# Reading a minibinder interface, swap by swap

Our target is the Ig-like domain-containing cytochrome c-type biogenesis protein H from Ectothiorhodospiraceae: MYRLLSALMFTALLAACGGNTASDTGVSGTVSIDPQLTERVSADDTVFIFARLPEGPPMPLAILRLQVSDLPYEFQLDDSQAMTDMTLSSADRVVVVARVSRTGQAMPSPGDLEGQSGTVSTGSQGLEIVIDRVIR

We start from this 92-residue minibinder: SEEERRRTVREIEARIRRLEELLERAERLARRVDHPKVKMALLFIEALFADFEQEKAAGKFQDLEVLKQFLPFGISAVKKVYRLLDDVEAEM

The two are predicted to dock like this:
């Protein structure tokens, strides 16, 4: 009886020490599209998923590209997708944005679709981002 | 500080011209190899051009503080793209 309780206590301590697995300094979650917007897109349309600062320069801290046919998509953004030395791990708060591009270009244009997380802490997991508005 | 603003704009434009040269290099590599680092370089160059054009079109480059925030990204992006493409060529 006590040996099982001791193992559970020891497991709990290992769970606390298990925090020495690689710290997640990125953001992760799922991107989906509002079903009412699916008529506006083609399967081959480009989707950008990126993190930016809530305020200041609009530059992505990390960015990836996929297609509408990949949605719903389980994403991971971290410093491996950083385009500059100004990275996710260097920021405390970010906004994660998903945008469907009509042109396939990174430049936003009217008619593109967008969703975002709102402001979240770096390291957030299980974000649920729904592409649910049309850019004017 | 108009002189400082114009100097900073020229520094940003120099980085954009360097990225245009790197784009041509990345496109040439993309015709020879299917490599993740070439795809990443192309994405990064395109994203920076889009950000530059958005800030320019919004008139934000009249504000020196915006320029000062943008220039480090341009500098760092050029360095990152060089590293990506150099790595690919070293593997060839």
């Amino acid at each position: 009886m006590y040996r099982l309780l001791s193992a559970l206590m020891f497991t709990a301590l290992l769970a606390a020490c298990g925090g020495n697995t690689a710290s997640d300094t990125g953001v992760s979650g799922t991107v989906s599209i509002d079903p009412q917007l699916t008529e506006r897109v083609s399967a081959d349309d480009t989707v950008f998923i990126f993190a930016r600062l809530p305020e200041g320069p609009p530059m992505p801290l990390a960015i990836l590209r996929l297609q509408v046919s990949d949605l719903p998509y389980e994403f991971q953004l971290d410093d491996s997708q950083a385009m500059t030395d100004m990275t996710l791990s260097s920021a405390d708060r970010v906004v994660v944005v998903a945008r469907v591009s009509r042109t396939g270009q990174a430049m936003p244009s009217p008619g593109d679709l967008e969703g975002q997380s709102g402001t979240v802490s770096t390291g957030s997991q299980g974000l649920e981002i729904v592409i649910d508005r049309v850019i004017r | 500080s108009e002189e400082e603003r114009r100097r900073t704009v020229r520094e940003i434009e120099a980085r954009i011209r360097r990225l245009e040269e790197l784009l041509e290099r990345a496109e040439r590599l993309a015709r020879r190899v299917d490599h993740p680092k070439v795809k990443m370089a192309l994405l990064f160059i395109e994203a920076l051009f889009a950000d530059f054009e958005q800030e320019k079109a919004a008139g934000k480059f009249q504000d020196l503080e915006v320029l000062k925030q943008f220039l480090p990204f341009g500098i760092s992006a050029v360095k990152k793209v060089y590293r990506l493409l150099d790595d690919v060529e070293a593997e060839m």

The site is mostly loops. One target loop offers P57, P58 and M59, another runs from S80 to M86, and a third from G104 to P108. The target's strands add F48, I63, L64 and R65. Across this methionine-rich surface, the binder lays its second and third helices.

Every structure and every effect on binding here is computed, not measured. We compare each design with the best so far, which we call the baseline.

## F73L

We begin on helix 3 with F73L, and the modelled interaction gets much stronger. Phenylalanine sits against the target's P57, M59, T84 and M86, and leucine touches the very same residues. The contacts alone therefore don't explain the gain, though leucine may fit between the loops more comfortably than a rigid ring. We carry L73 forward.

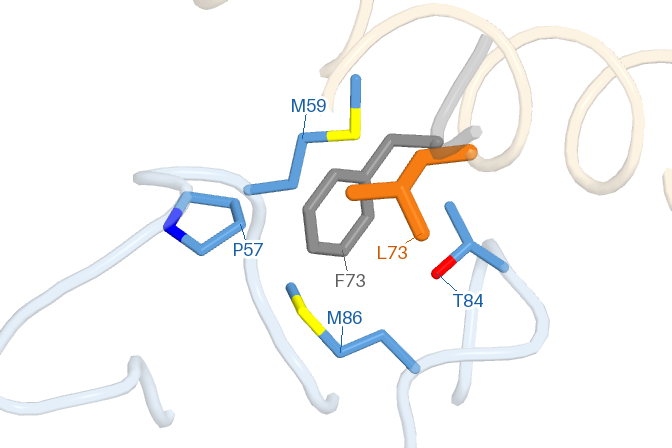
F73L, with the old side chain in gray, the new one in orange, and target residues P57, M59, T84 and M86 in blue. In every panel, a dashed line is a polar contact in that particular model; the text goes by what most predictions agree on, which may be fewer bonds.

## L73V

With L73V, the modelled interface deteriorates sharply. Valine keeps the target's M59 and T84 but loses P57 and M86. Elsewhere, binder S76 gains a hydrogen bond to target D85, while binder L48 leaves target M83. Valine is probably too short to span this patch, so leucine stays.

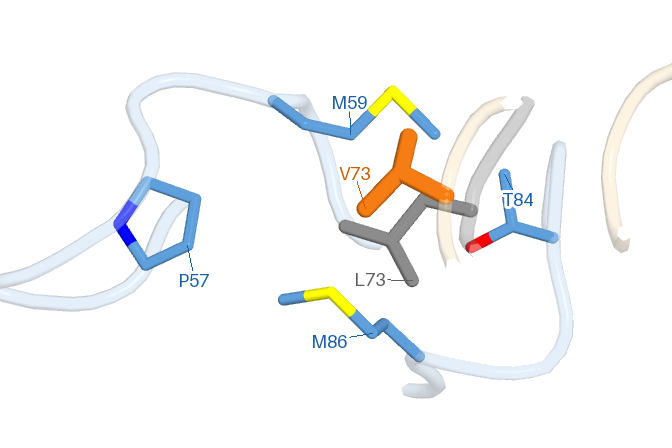
L73V among target residues P57, M59, T84 and M86.

## F44D

Over on helix 2, F44D makes the modelled interaction far weaker. The phenylalanine rests against the target's I63, Q81, A82 and M83. With aspartate, the binder cannot be placed reliably, so we have no new contacts to read. The likely cost is trading a large hydrophobic surface for a charge that prefers water. We keep F44.

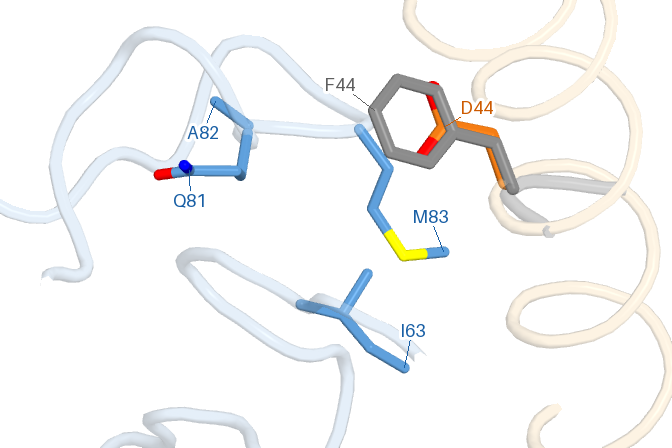
F44D laid onto the baseline's pose, with target residues I63, Q81, A82 and M83.

## E46I/F70V

Now take E46I/F70V: the modelled interface deteriorates badly. In the baseline, E46 on helix 2 forms a salt bridge with target R65, touches Q105 and A106, and hydrogen-bonds to the A106 backbone. F70, on helix 3, meets target M59. The variant has no trustworthy placement. Isoleucine cannot make those polar bonds and valine offers less surface than phenylalanine, but we cannot divide the blame. Neither swap is kept.

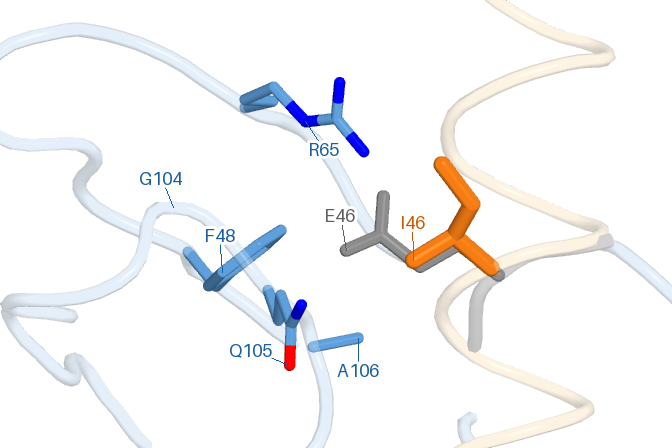
E46I laid onto the baseline's pose, with target residues F48, R65, G104, Q105 and A106.

## A47L

A47L leaves the modelled interaction much weaker. Alanine, on helix 2, touches only the target's M83, and leucine adds I63 and A106. But look at its neighbours: binder L43 loses target L64, binder L48 loses target M59, and binder A50 loses target A106. The branched side chain may wedge the surfaces apart. Alanine stays.

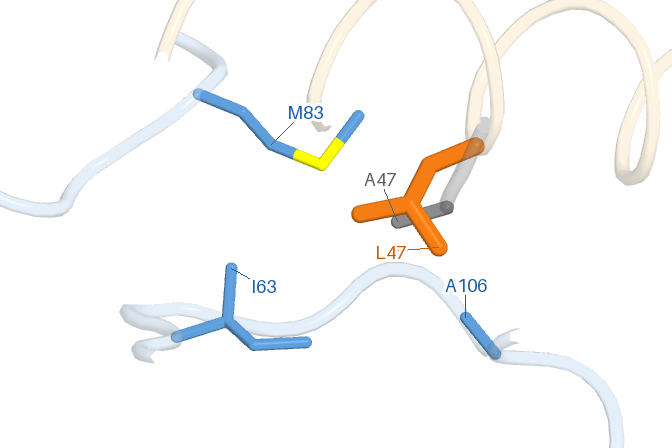
A47L beside target residues I63, M83 and A106.

## E46D

When we make E46D, the modelled interface improves. Aspartate retains the contacts with target Q105 and A106, including the backbone hydrogen bond, yet gives up the salt bridge to R65. That bridge appears dispensable, and perhaps the shorter acid holds the loop with less flexibility to lose. This design becomes the baseline.

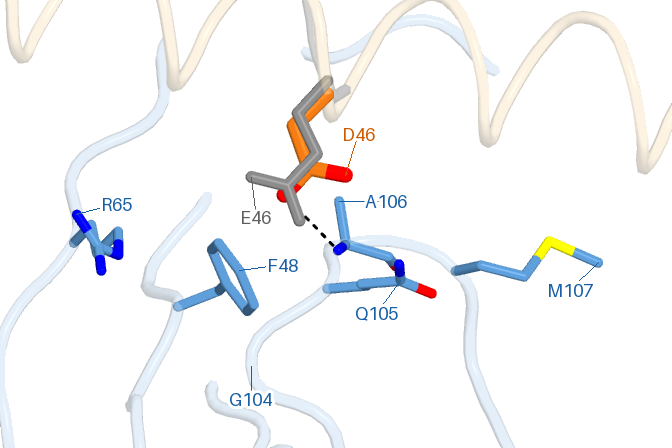
E46D with target residues F48, R65 and G104 through M107.

## L73F

Put the ring back with L73F, and the modelled interaction gets weaker. Phenylalanine still meets the target's M59, T84 and M86, but both it and binder Q69 lose target P57. Leucine is thus preferred with either acid at binder position 46, plausibly for its shape, and we keep it.

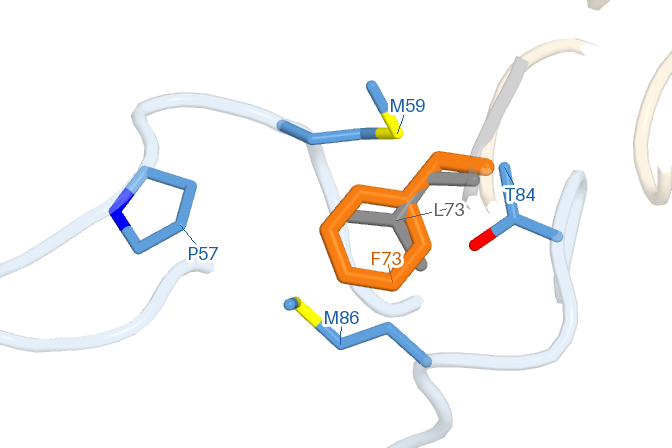
L73F among target residues P57, M59, T84 and M86.

## L48A

After L48A, the modelled interaction is essentially unchanged. Leucine, on helix 2, lies against the target's M59 and M83, whereas alanine only grazes them. Those contacts seem to contribute little overall. The baseline stays as it is.

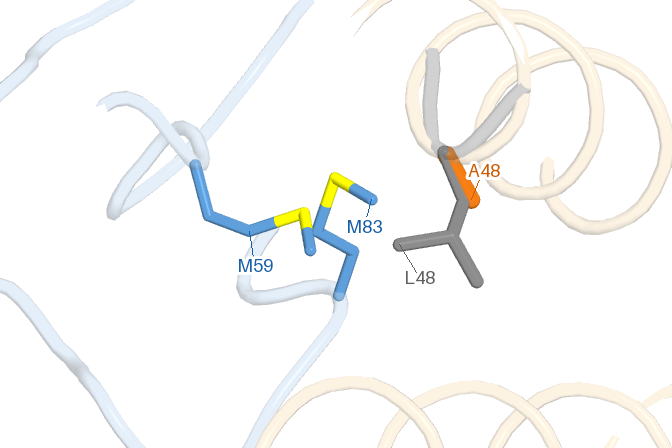
L48A next to target residues M59 and M83.

## D46N/I75T

The pair D46N/I75T weakens the modelled interaction. Asparagine keeps target Q105 and hydrogen-bonds to the backbones of G104 and A106, but no longer nestles against A106. Binder position 75, on helix 3, has no lasting target contact either way, and binder Q69 and L73 both lose target P57. The missing charge could matter, as could threonine's poorer fit to a helix. We take neither.

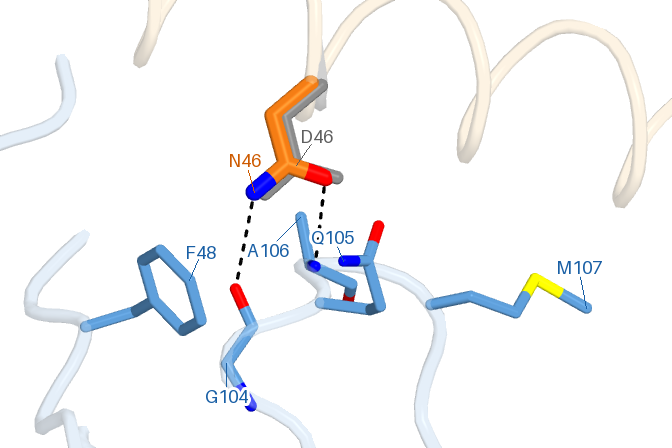
D46N with target residues F48 and G104 through M107.

## K80H

The modelled interface deteriorates with K80H. On helix 3, lysine stretches along the target's A82, M83 and T84. Histidine loses A82, although it gains a hydrogen bond to the T84 backbone. A long, flexible side chain may follow this loop better, or its charge may help. K80 remains.

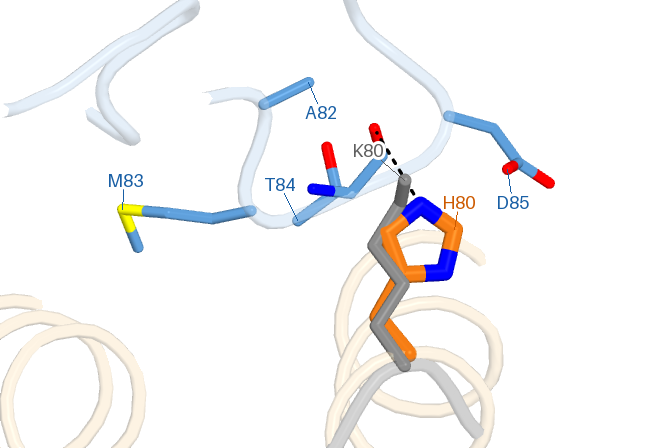
K80H alongside target residues A82, M83, T84 and D85.

## Q54E/A77L

With Q54E/A77L, the modelled interaction gets weaker. On helix 2, glutamine contacts target M107 and P108, while glutamate just brushes M107. On helix 3, alanine hardly reaches target M83 and T84, while leucine settles against M83.

The surroundings shift too. Binder D51 and K80 gain hydrogen bonds to the target backbone, but binder L48, L73 and S76 lose their packing against target M83, P57 and D85, respectively. Either swap could be responsible, and we drop both.

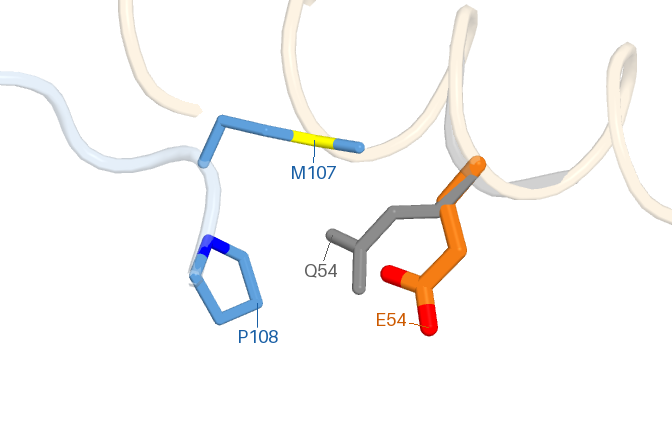
Q54E beside target residues M107 and P108.

## E55D/S76A

Next comes E55D/S76A, and the modelled interface deteriorates. The shorter acid on helix 2 nearly lets go of target P58. On helix 3, alanine still touches target D85, but loses T84 and serine's hydrogen bond to the D85 backbone. Binder F70 moves from target M59 to P57, which binder Q69 and L73 lose, and binder K80 gains a bond to the target's A82 backbone. Either shortening might loosen the fit, so the baseline stands.

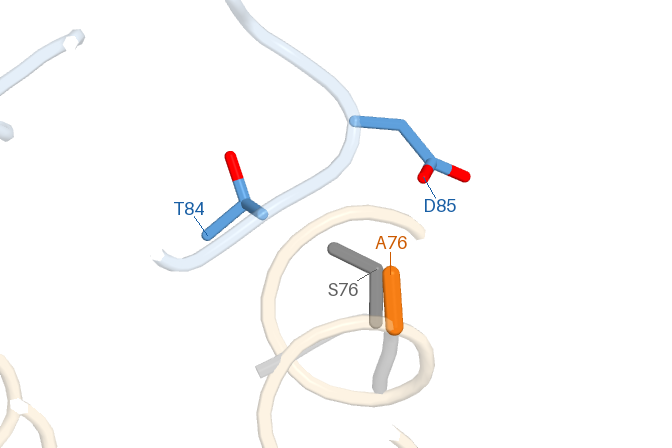
S76A next to target residues T84 and D85.

## D46Y

D46Y gives a far weaker modelled interaction. Aspartate tucks against target Q105 and A106 and bonds to the backbone there, whereas the tyrosine design finds no dependable arrangement on the target. The ring is probably too bulky for this spot. We stay with aspartate.

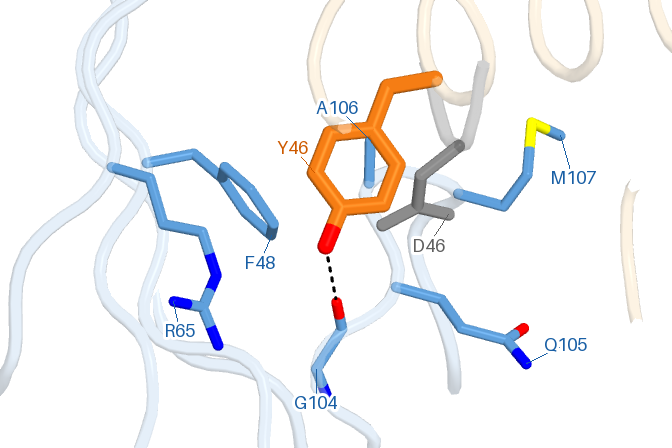
D46Y laid onto the baseline's pose, with target residues F48, R65 and G104 through M107.

## L48A/D51V

Combine two helix 2 swaps, L48A/D51V, and the modelled interface improves. Alanine again all but withdraws from target M59 and M83. Where aspartate touches only target M59, valine reaches P58 as well. Since L48A alone is neutral on this same baseline, the gain points to D51V, at least alongside alanine. A hydrophobic side chain presumably suits proline and methionine better than a charge does. Both swaps join the baseline.

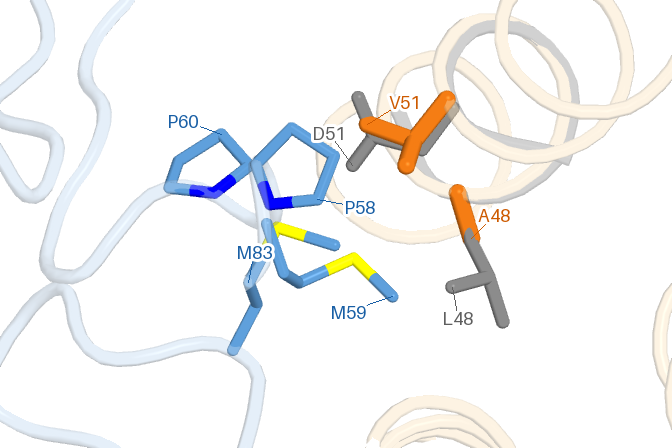
L48A/D51V with target residues P58, M59, P60 and M83.

## A47M/Q54E

Under A47M/Q54E, the modelled interaction holds about steady. Methionine keeps alanine's contact with target M83 and extends to the target's F50, P60, I63 and A106. Glutamate, like glutamine, meets target M107 and P108. Flexible methionine may fit where leucine struggles, but the baseline has changed since then, and these swaps could offset each other. We adopt neither.

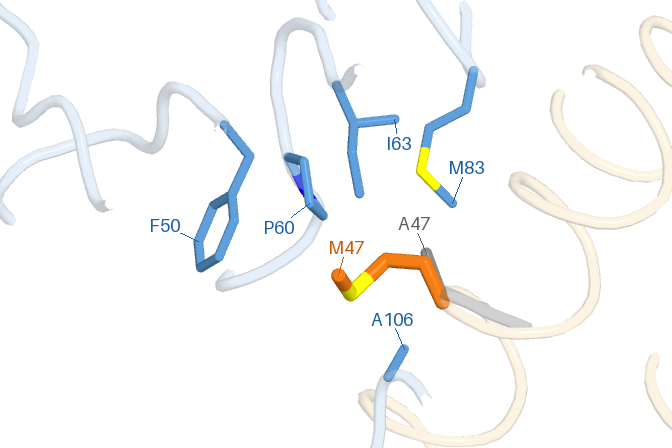
A47M among target residues F50, P60, I63, M83 and A106.

## F44Y

F44Y leaves the modelled interface much as it is. Tyrosine preserves the ring's contacts with target I63, Q81, A82 and M83 and adds a hydrogen bond to the Q81 backbone. That bond may merely repay the cost of taking a hydroxyl out of water. Phenylalanine stays.

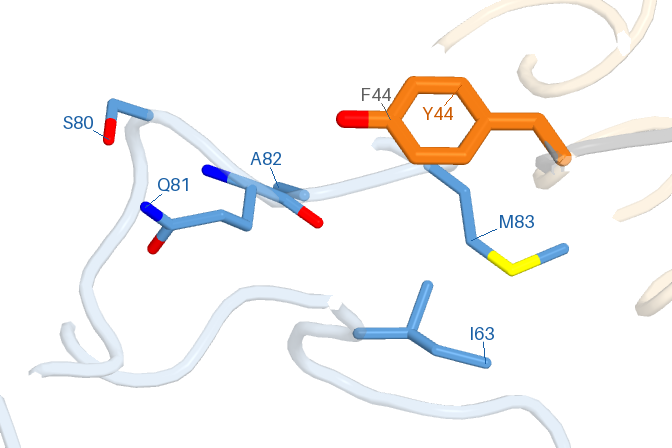
F44Y with target residues I63 and S80 through M83.

## E46D/L48A/D51V/F73L

The best design overall carries E46D/L48A/D51V/F73L, and its modelled interaction is far stronger than the starting design's, with a confidently predicted interface.

Here is its sequence: SEEERRRTVREIEARIRRLEELLERAERLARRVDHPKVKMALLFIDAAFAVFEQEKAAGKFQDLEVLKQFLPLGISAVKKVYRLLDDVEAEM

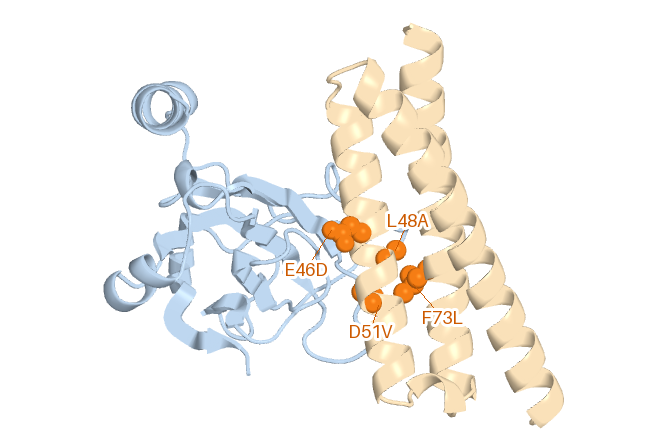
The whole final complex, with the target in pale blue, the binder in pale orange, and the side chains of E46D/L48A/D51V/F73L as orange spheres.

## What this target wants from a binder

The predictions favor a hydrophobic centre with carefully sized side chains. On helix 2, L43 lies across the target's strands, and an aromatic ring at 44, phenylalanine or tyrosine, covers target I63 and M83. Alanine suffices at binder positions 47 and 48, with valine at 51 facing target P58 and M59. On helix 3, leucine at 73 bridges two target loops.

Around that centre, they favor a short acid at binder position 46, bonded to the target's A106 backbone, and lysine over histidine at 80. Binder S76 also looks worth keeping for its backbone bond, although it is never swapped alone.

They disfavor aspartate at binder position 44, tyrosine at 46, leucine at 47, and valine or phenylalanine at 73. On this surface, an added contact or hydrogen bond is no guarantee of stronger predicted binding, so ask whether each side chain fits without displacing its neighbours.